Student: The target is the DUF4303 domain-containing protein from Acinetobacter.
Target sequence: MLDYLEHLQQTLVEEFYRLYDHYQDDQIYACSLVFDEFLLLDDLAISTERSIFKDPEDPQQYLAEQDRWNVQKWRYRAHTSPDSGLTPFKTLLADYFKT
Starting binder, the first parent sequence: SKKEEARKAAERIFKLYKALRDAIGDPKRVFIFKNKKGLHIILIYDDDDVEKLYKEARKAFAKLADSDEELLKLLEELINQ

Predicted starting complex, target first:
């Protein structure tokens, strides 16, 4: 448990920095740490001010203002990356806590 | 015990939160809520929208945490329910 937790902490930080490369010229207004109904780590999600739809000519924006706090619609997510380091740990933790 | 299980889960979640907070920087506010789908800890770096966030969490037990000690206490309470 402790060994996996420390490794998971490091993996989480690495996933943040990997996602950060996509938005470092933008302003992060929120970051969400998401746990499932079994309290296992499920996702890391990030949202930025440039994501908010204000100018139809800016292709970077996609999120309606009323969805600003709808974490499920935020684009920058560890869950959606096939290279996410969180996916193997989520599987291991789920097996560990299933029974 | 069920209370001890909740405390252990809260401490694990808190350690993950601290690792993320240390990497990003200190948030202006921390918002937590739990519903039947799961639990969210939201680190907020924009000061203006807390009331809107609370409205979005209207079906969940939702709290602002003003300190790490309060966050850990609230996590234990939410998990132990």
């Amino acid at each position: 448990m402790l060994d996996y937790l420390e490794h998971l902490q490091q993996t989480l930080v690495e996933e943040f920095y990997r996602l950060y490369d996509h938005y470092q010229d933008d302003q992060i207004y929120a970051c969400s740490l998401v746990f499932d109904e079994f309290l296992l780590l499920d996702d890391l999600a990030i949202s930025t001010e440039r994501s908010i739809f204000k100018d139809p000519e800016d292709p970077q924006q996609y999120l309606a203002e009323q969805d600003r706090w709808n974490v499920q619609k935020w684009r920058y997510r560890a869950h959606t990356s096939p290279d996410s380091g969180l996916t193997p740990f989520k599987t291991l933790l789920a097996d560990y806590f299933k029974t | 015990s069920k209370k001890e299980e909740a405390r252990k889960a809260a401490e694990r979640i808190f350690k993950l939160y601290k690792a993320l907070r240390d990497a990003i920087g200190d948030p202006k506010r921390v918002f937590i809520f739990k519903n039947k789908k799961g639990l969210h800890i939201i680190l907020i770096y924009d000061d203006d929208d807390v009331e809107k966030l609370y409205k979005e969490a209207r079906k969940a037990f939702a709290k602002l945490a003003d300190s790490d000690e309060e966050l850990l206490k609230l996590l234990e309470e939410l998990i132990n329910q």
Every structure and every binding outcome discussed here is computed; no measured affinities support them. The first substitution is E56R, in the binder's helix 2. How does that mutant fare?

Tutor: It is predicted to be tolerated, with binding about the same, so the parent sequence stays as it is. Glu56 only grazes the target's Gln66 and Trp69. Arg56 instead lies against the target's Asn70 and hydrogen-bonds to it. Nearby, the backbones of the binder's Asp48 and Asp49 pick up hydrogen bonds to the target's Trp69. Those extra contacts bring no predicted gain, perhaps because this is a lightly used edge where even a reversal of charge matters little.

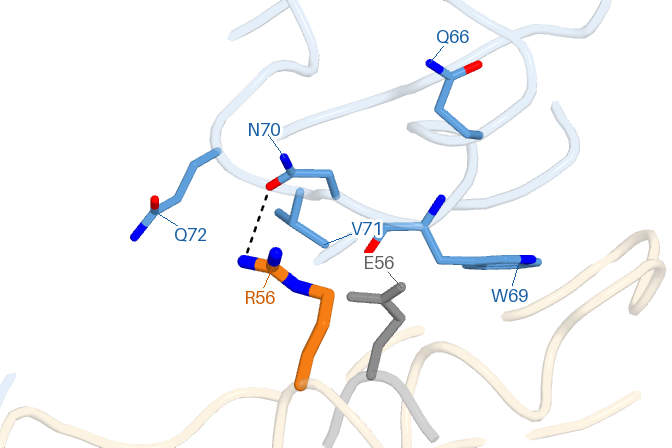
Close-up of E56R, with the old side chain gray, the new one orange and the target's Gln66, Trp69, Asn70, Val71 and Gln72 blue. Dashes in these pictures mark polar contacts in a single prediction; the discussion ignores those that don't recur across predictions.

Student: Next is A23P, near the end of helix 1. What does proline do there?

Tutor: Predicted affinity is essentially unchanged, and the parent sequence is kept. Ala23 sits against the target's Val13 and Tyr17, and its backbone hydrogen-bonds to that Tyr17. Pro23 loses the hydrogen bond but still touches both residues and adds the target's Phe16. The likely reading is that proline's larger nonpolar surface makes up for the lost bond.

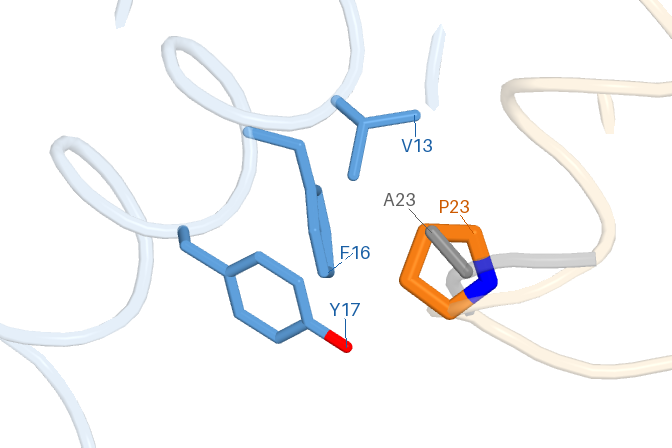
Close-up of A23P beside the target's Val13, Phe16 and Tyr17.

Student: Then L16P, in the middle of helix 1. Leu16 looks busy. What happens?

Tutor: This mutant is also predicted to bind about as well as the parent sequence, which does not change. Leu16 is indeed busy: it fits among the target's Leu5, Leu8, Gln9, Leu12 and Phe35. Pro16 keeps only light touches on Leu12 and Leu33. The binder's Lys15, Leu20 and Ile24 each lose a contact too, while Arg12 gains the target's Phe97 and Ile41 gains Phe35 and a backbone hydrogen bond to Ser32. These gains may offset the losses, but the contacts don't really account for so mild a result. Proline usually disrupts a helix, so this tolerance deserves caution.

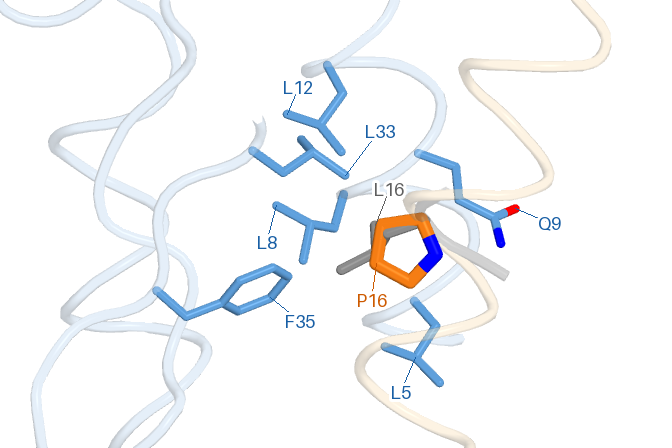
Close-up of L16P with the target's Leu5, Leu8, Gln9, Leu12, Leu33 and Phe35.

Student: Now a pair on strand 2: L39P+I41V. Does the strand put up with both?

Tutor: Yes, the pair is predicted to be tolerated, and the parent sequence carries on unaltered. In the parent, the binder's Leu39 covers the target's Phe35 and Leu39 and shares a backbone hydrogen bond with Phe35; Pro39 retains all of this. Val41, one carbon smaller than isoleucine, keeps the backbone pairing with the target's Leu33. Elsewhere, the binder's Ile13 loses the target's Leu39, and His40 loses its hydrogen bond to Ser32. Retained strand pairing probably explains the steady prediction.

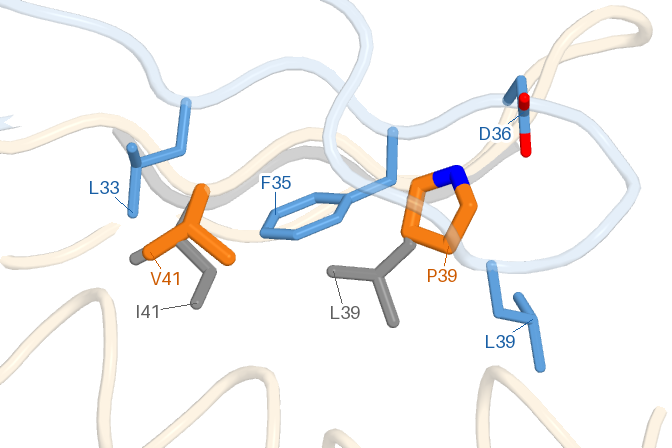
Close-up of L39P+I41V with the target's Leu33, Phe35, Asp36 and Leu39.

Student: What if L39P is joined by a change on strand 1 instead: K34F+L39P?

Tutor: The prediction again comes out level, so nothing is carried forward. Lys34 merely brushes the target's Leu39, and Phe34 finds no lasting contact at all. Pro39 behaves as before, holding its place against the target's Phe35 and Leu39. The contacts of Ile13 with Leu39 and of His40 with Ser32 disappear once more, while Ile41 gains a backbone hydrogen bond to Ser32. An aromatic ring can add binding only where it has a surface to cover, and Phe34 seems to have none.

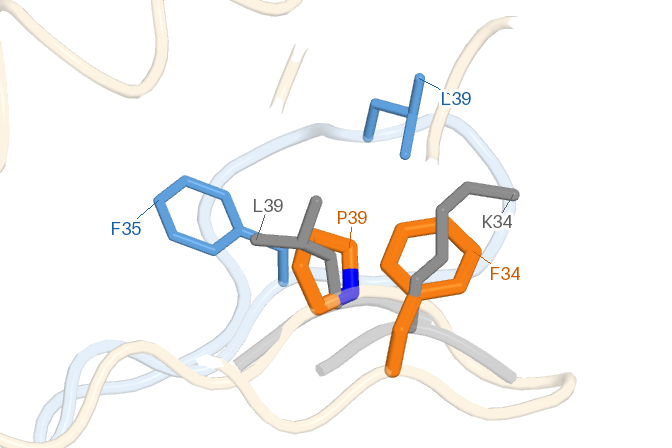
Close-up of K34F+L39P with the target's Phe35 and Leu39.

Student: Back to helix 1 for Y17R. The binder's own Tyr17 has little to do with the target, so does arginine matter?

Tutor: It does: the mutant is expected to be a weaker binder, and the parent sequence is retained. Tyr17 touches the target's Leu33 only lightly, and Arg17 reaches nothing steadily. The larger losses are next door, where Lys15 gives up both Leu5 and its backbone hydrogen bond to Gln9, and Ile13 gives up the target's Leu39. New contacts from Ala9 and Ala23 don't rescue the prediction. Swapping an aromatic side chain for a charged one may unsettle how the helix sits, though that is an inference from its neighbors.

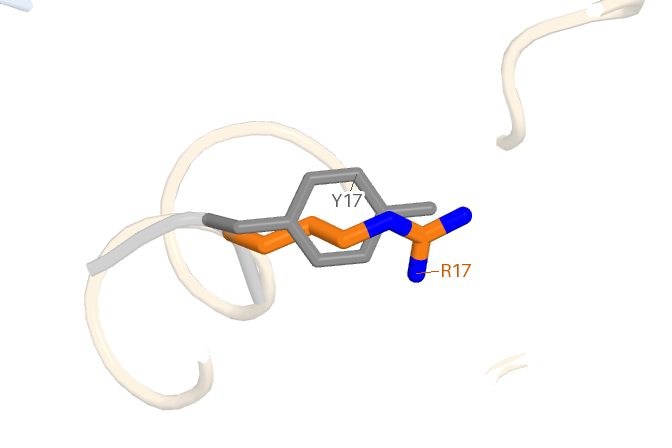
Close-up of Y17R, the old binder laid onto the new pose, with no target residue close enough to be drawn.

Student: Consider Y45P+A65S, one change in the loop after strand 2 and one in strand 3.

Tutor: Predicted binding holds level, and the parent sequence remains. Tyr45 rests on the target's Tyr29 and pairs with it through the backbone; Pro45 keeps the side-chain contact but loses the pairing. Residue 65 makes no steady contact as either alanine or serine. Around them contacts are traded: the binder's Leu16 and Leu71 reach the target's Leu41 and Leu39, while Ile13, Leu20 and Ile24 each lose one. The surviving nonpolar contact with Tyr29 may be enough here.

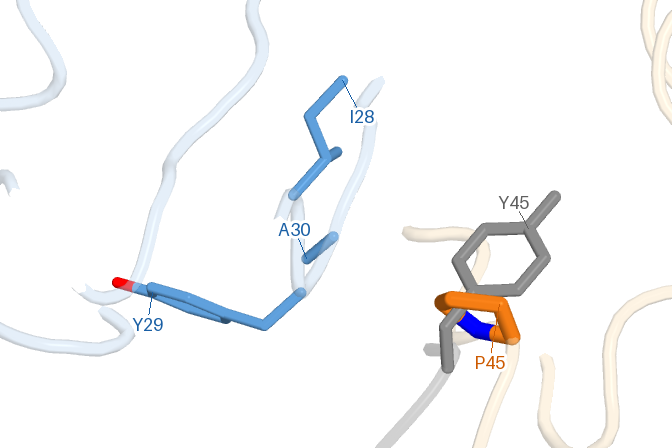
Close-up of Y45P with the target's Ile28, Tyr29 and Ala30.

Student: L20E puts a negative charge where helix 1 meets greasy residues. What is the verdict?

Tutor: Surprisingly, it is predicted to be tolerated, with no real change in affinity, and the parent sequence stands. Leu20 lies against the target's Phe16, Leu33 and Leu44. Glu20 still touches Phe16 and Leu33, and exchanges Leu44 for Leu12. The carbon part of glutamate's side chain could supply some of that contact, but a charge among nonpolar residues would normally be a cost, and the contacts don't show why none appears.

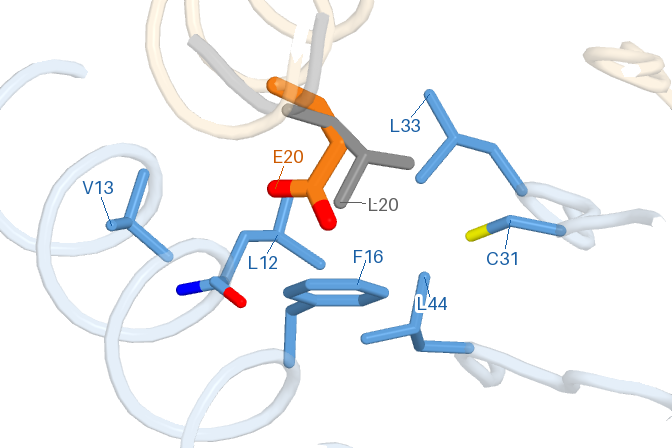
Close-up of L20E with the target's Leu12, Val13, Phe16, Cys31, Leu33 and Leu44.

Student: A gentler one: I44L, on strand 2.

Tutor: Predicted affinity stays put, as does the parent sequence. Ile44 leans on the target's Trp69, and Leu44 does the same. Two neighboring interactions vanish, the hydrogen bond from His40 to Ser32 and the contact of Asp46 with Tyr29. Isoleucine and leucine are equal in size and both nonpolar, which fits the even result.

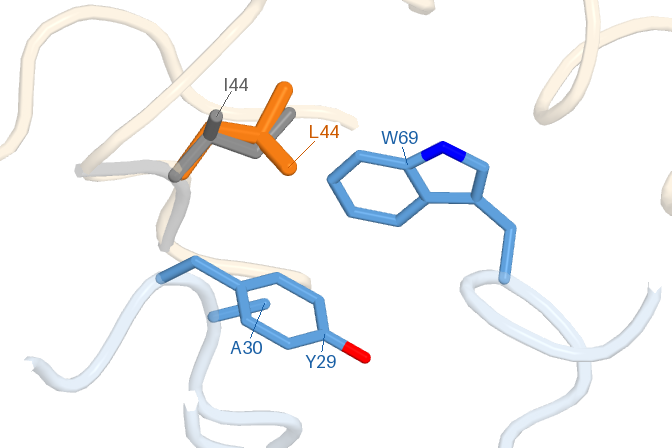
Close-up of I44L with the target's Tyr29, Ala30 and Trp69.

Student: Position 39 returns with L39S, small and polar rather than proline. Does it hold?

Tutor: It does, in the prediction: binding is about equal, and the parent sequence is kept. Ser39 preserves the backbone pairing with the target's Phe35 but loses the side-chain contacts with Phe35 and Leu39. Lys37 also loses its backbone pairing with Glu37. In return, Ile41 now meets Phe35, and Glu56 meets Asn70. Ile41 may be covering part of the nonpolar surface that the leucine leaves bare.

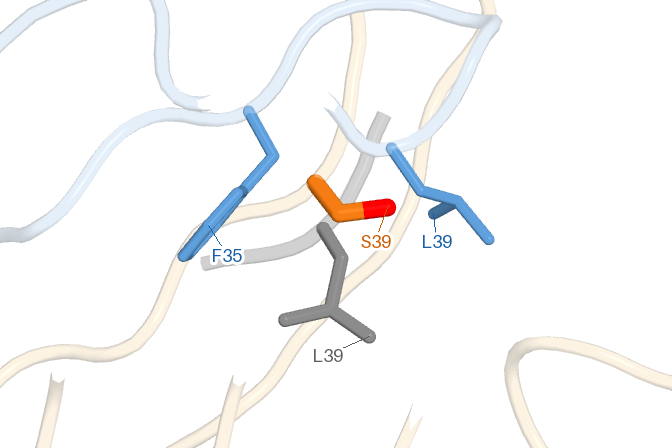
Close-up of L39S with the target's Phe35 and Leu39.

Student: Next, I13L+K37R, pairing a helix 1 residue with one in the loop before strand 2.

Tutor: No meaningful shift in predicted binding, so the parent sequence goes on unchanged. Ile13 touches the target's Phe35 and Leu39; Leu13 keeps only Phe35. Lys37 pairs with the target's Glu37 through the backbone, whereas Arg37 loses that pairing and just skims several residues, including Glu37 and Gln72. Both changes conserve the character of the side chain, nonpolar in one case and positive in the other, which may be why the pair costs nothing. Neither was tried alone.

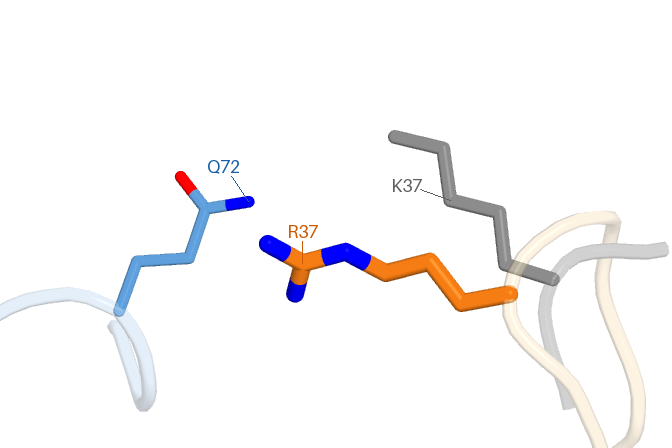
Close-up of K37R with the target's Gln72.

Student: And L43I, further along strand 2?

Tutor: Tolerated, according to the prediction, and not carried forward. Residue 43 serves the interface through its backbone, which pairs with the target's Cys31 before and after. Leu20, Ile24 and His40 each lose a contact, while Ile41 gains a backbone hydrogen bond to Ser32. A swap between nonpolar side chains of equal size plausibly leaves the strand pairing alone.

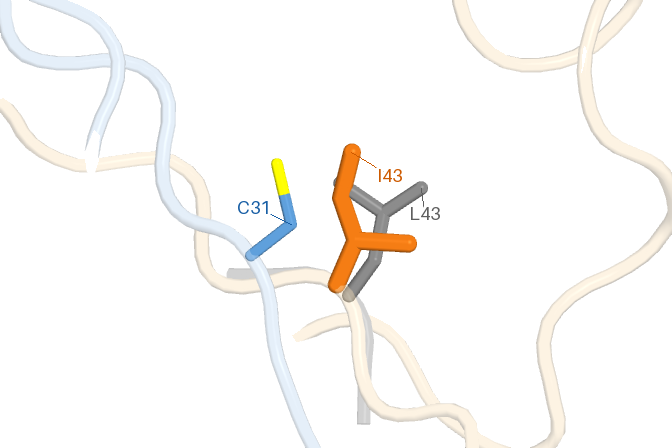
Close-up of L43I with the target's Cys31.

Student: D47E lengthens an acidic side chain in the loop after strand 2. Is there any effect?

Tutor: Here predicted affinity rises, and D47E enters the parent sequence. Yet neither Asp47 nor Glu47 makes a steady contact with the target, and the only listed change is a loss, the hydrogen bond from His40 to Ser32. Charge is conserved and the side chain is one carbon longer. The contacts don't explain the gain, so it is best left as an observation.

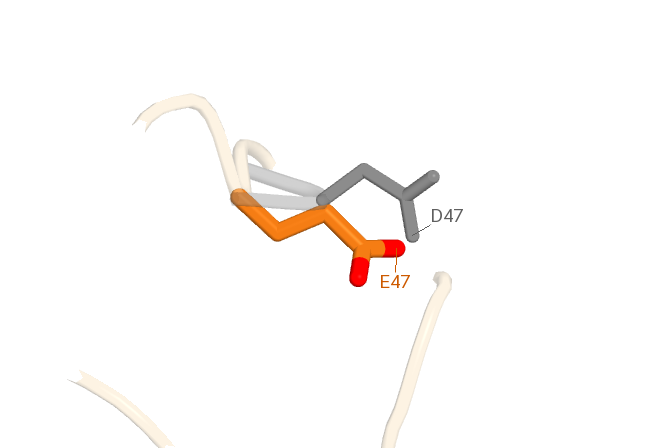
Close-up of D47E, with no target residue close enough to be drawn.

Student: With Glu47 in place, I24V trims a side chain on helix 1. What follows?

Tutor: Predicted binding is weaker, and the parent sequence keeps Ile24. Val24 still touches the same two target residues, Phe16 and Cys31. Away from it, the binder's Leu39 loses the target's Leu39, and Asp46 loses its backbone pairing with Tyr29. Valine is one carbon smaller, so it may fill the space less well, but the contacts at position 24 don't prove that.

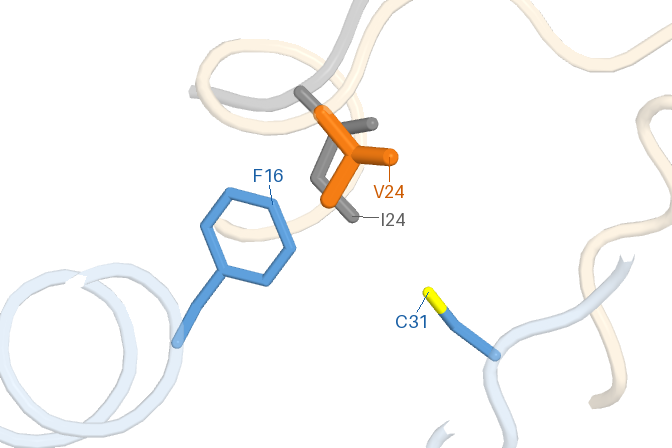
Close-up of I24V with the target's Phe16 and Cys31.

Student: A19L goes the other way, adding bulk on the same helix. Does more surface help?

Tutor: No, the mutant is predicted to be a weaker binder, and the parent sequence is unchanged. Ala19 sits on the target's Gln9. Leu19 stays there and even gains a backbone hydrogen bond to it. But Lys15 loses its own backbone bond to Gln9, and Leu16 loses both Leu5 and Gln9. New contacts from His40 and Ile41 don't make up the difference. The bulkier side chain probably crowds this stretch of helix.

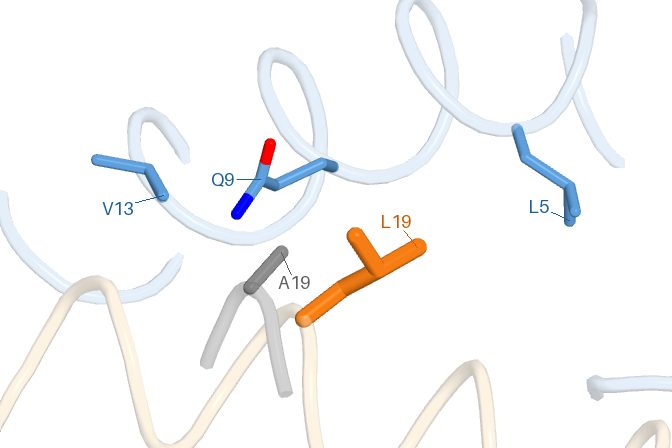
Close-up of A19L with the target's Leu5, Gln9 and Val13.

Student: Finally for helix 1, I24R+Y54K, the second change being in helix 2. How does this double mutant do?

Tutor: It is expected to be a stronger binder, and both substitutions join the parent sequence. Arg24 keeps the contacts with the target's Phe16 and Cys31, and its side chain adds a hydrogen bond to the backbone of Ile28. Residue 54 has no steady contact as tyrosine or lysine. Phe31 gains Trp69 and Ile41 gains a backbone bond to Ser32, although Ala23 and Asp46 lose backbone bonds to Tyr17 and Tyr29. Arginine's length and polar end may suit this spot, but the two changes came together, so the credit can't be assigned.

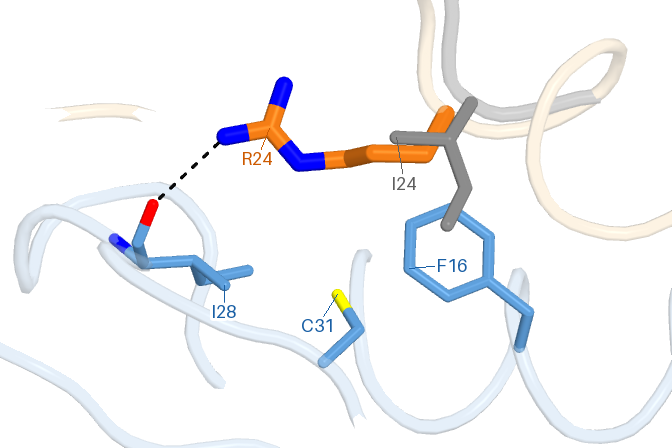
Close-up of I24R with the target's Phe16, Ile28 and Cys31.

Student: So which sequence ends up best?

Tutor: The last double mutant, which carries I24R, D47E and Y54K and is predicted to bind more strongly than the starting binder.
Final binder: SKKEEARKAAERIFKLYKALRDARGDPKRVFIFKNKKGLHIILIYDEDDVEKLKKEARKAFAKLADSDEELLKLLEELINQ

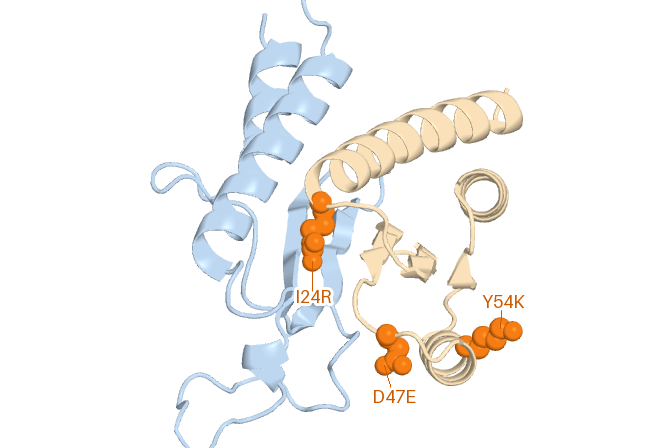
The whole final complex, target pale blue and binder pale orange, with the side chains that differ from the start as orange spheres.

Student: What, then, does this target want from a binder?

Tutor: The predictions favor a helix and a strand working together. On helix 1, nonpolar side chains at 13, 16 and 20 meet the target's Leu5, Leu8, Leu12, Phe16, Phe35 and Leu39. Single changes at 16 and 20 are tolerated, so no one of these looks decisive, though proline in a helix remains a risk. Keep position 19 small, since leucine is predicted to be damaging, and avoid arginine at 17. Position 24 favors a side chain that reaches: valine does worse than isoleucine, and arginine does better, if only alongside Y54K.

On strand 2, backbone pairing at 39, 41 and 43 with the target's Phe35, Leu33 and Cys31 survives every substitution tried at those positions, and the side chains there look flexible. Position 44 wants a nonpolar residue against Trp69, with isoleucine and leucine equally good. His40's hydrogen bond to Ser32 appears dispensable, as it is lost in several tolerated mutants and in the improved D47E. Glutamate at 47 is favored for reasons the contacts don't reveal. Above all, a new contact is no guarantee: E56R and A19L both gain some, and neither is predicted to bind better.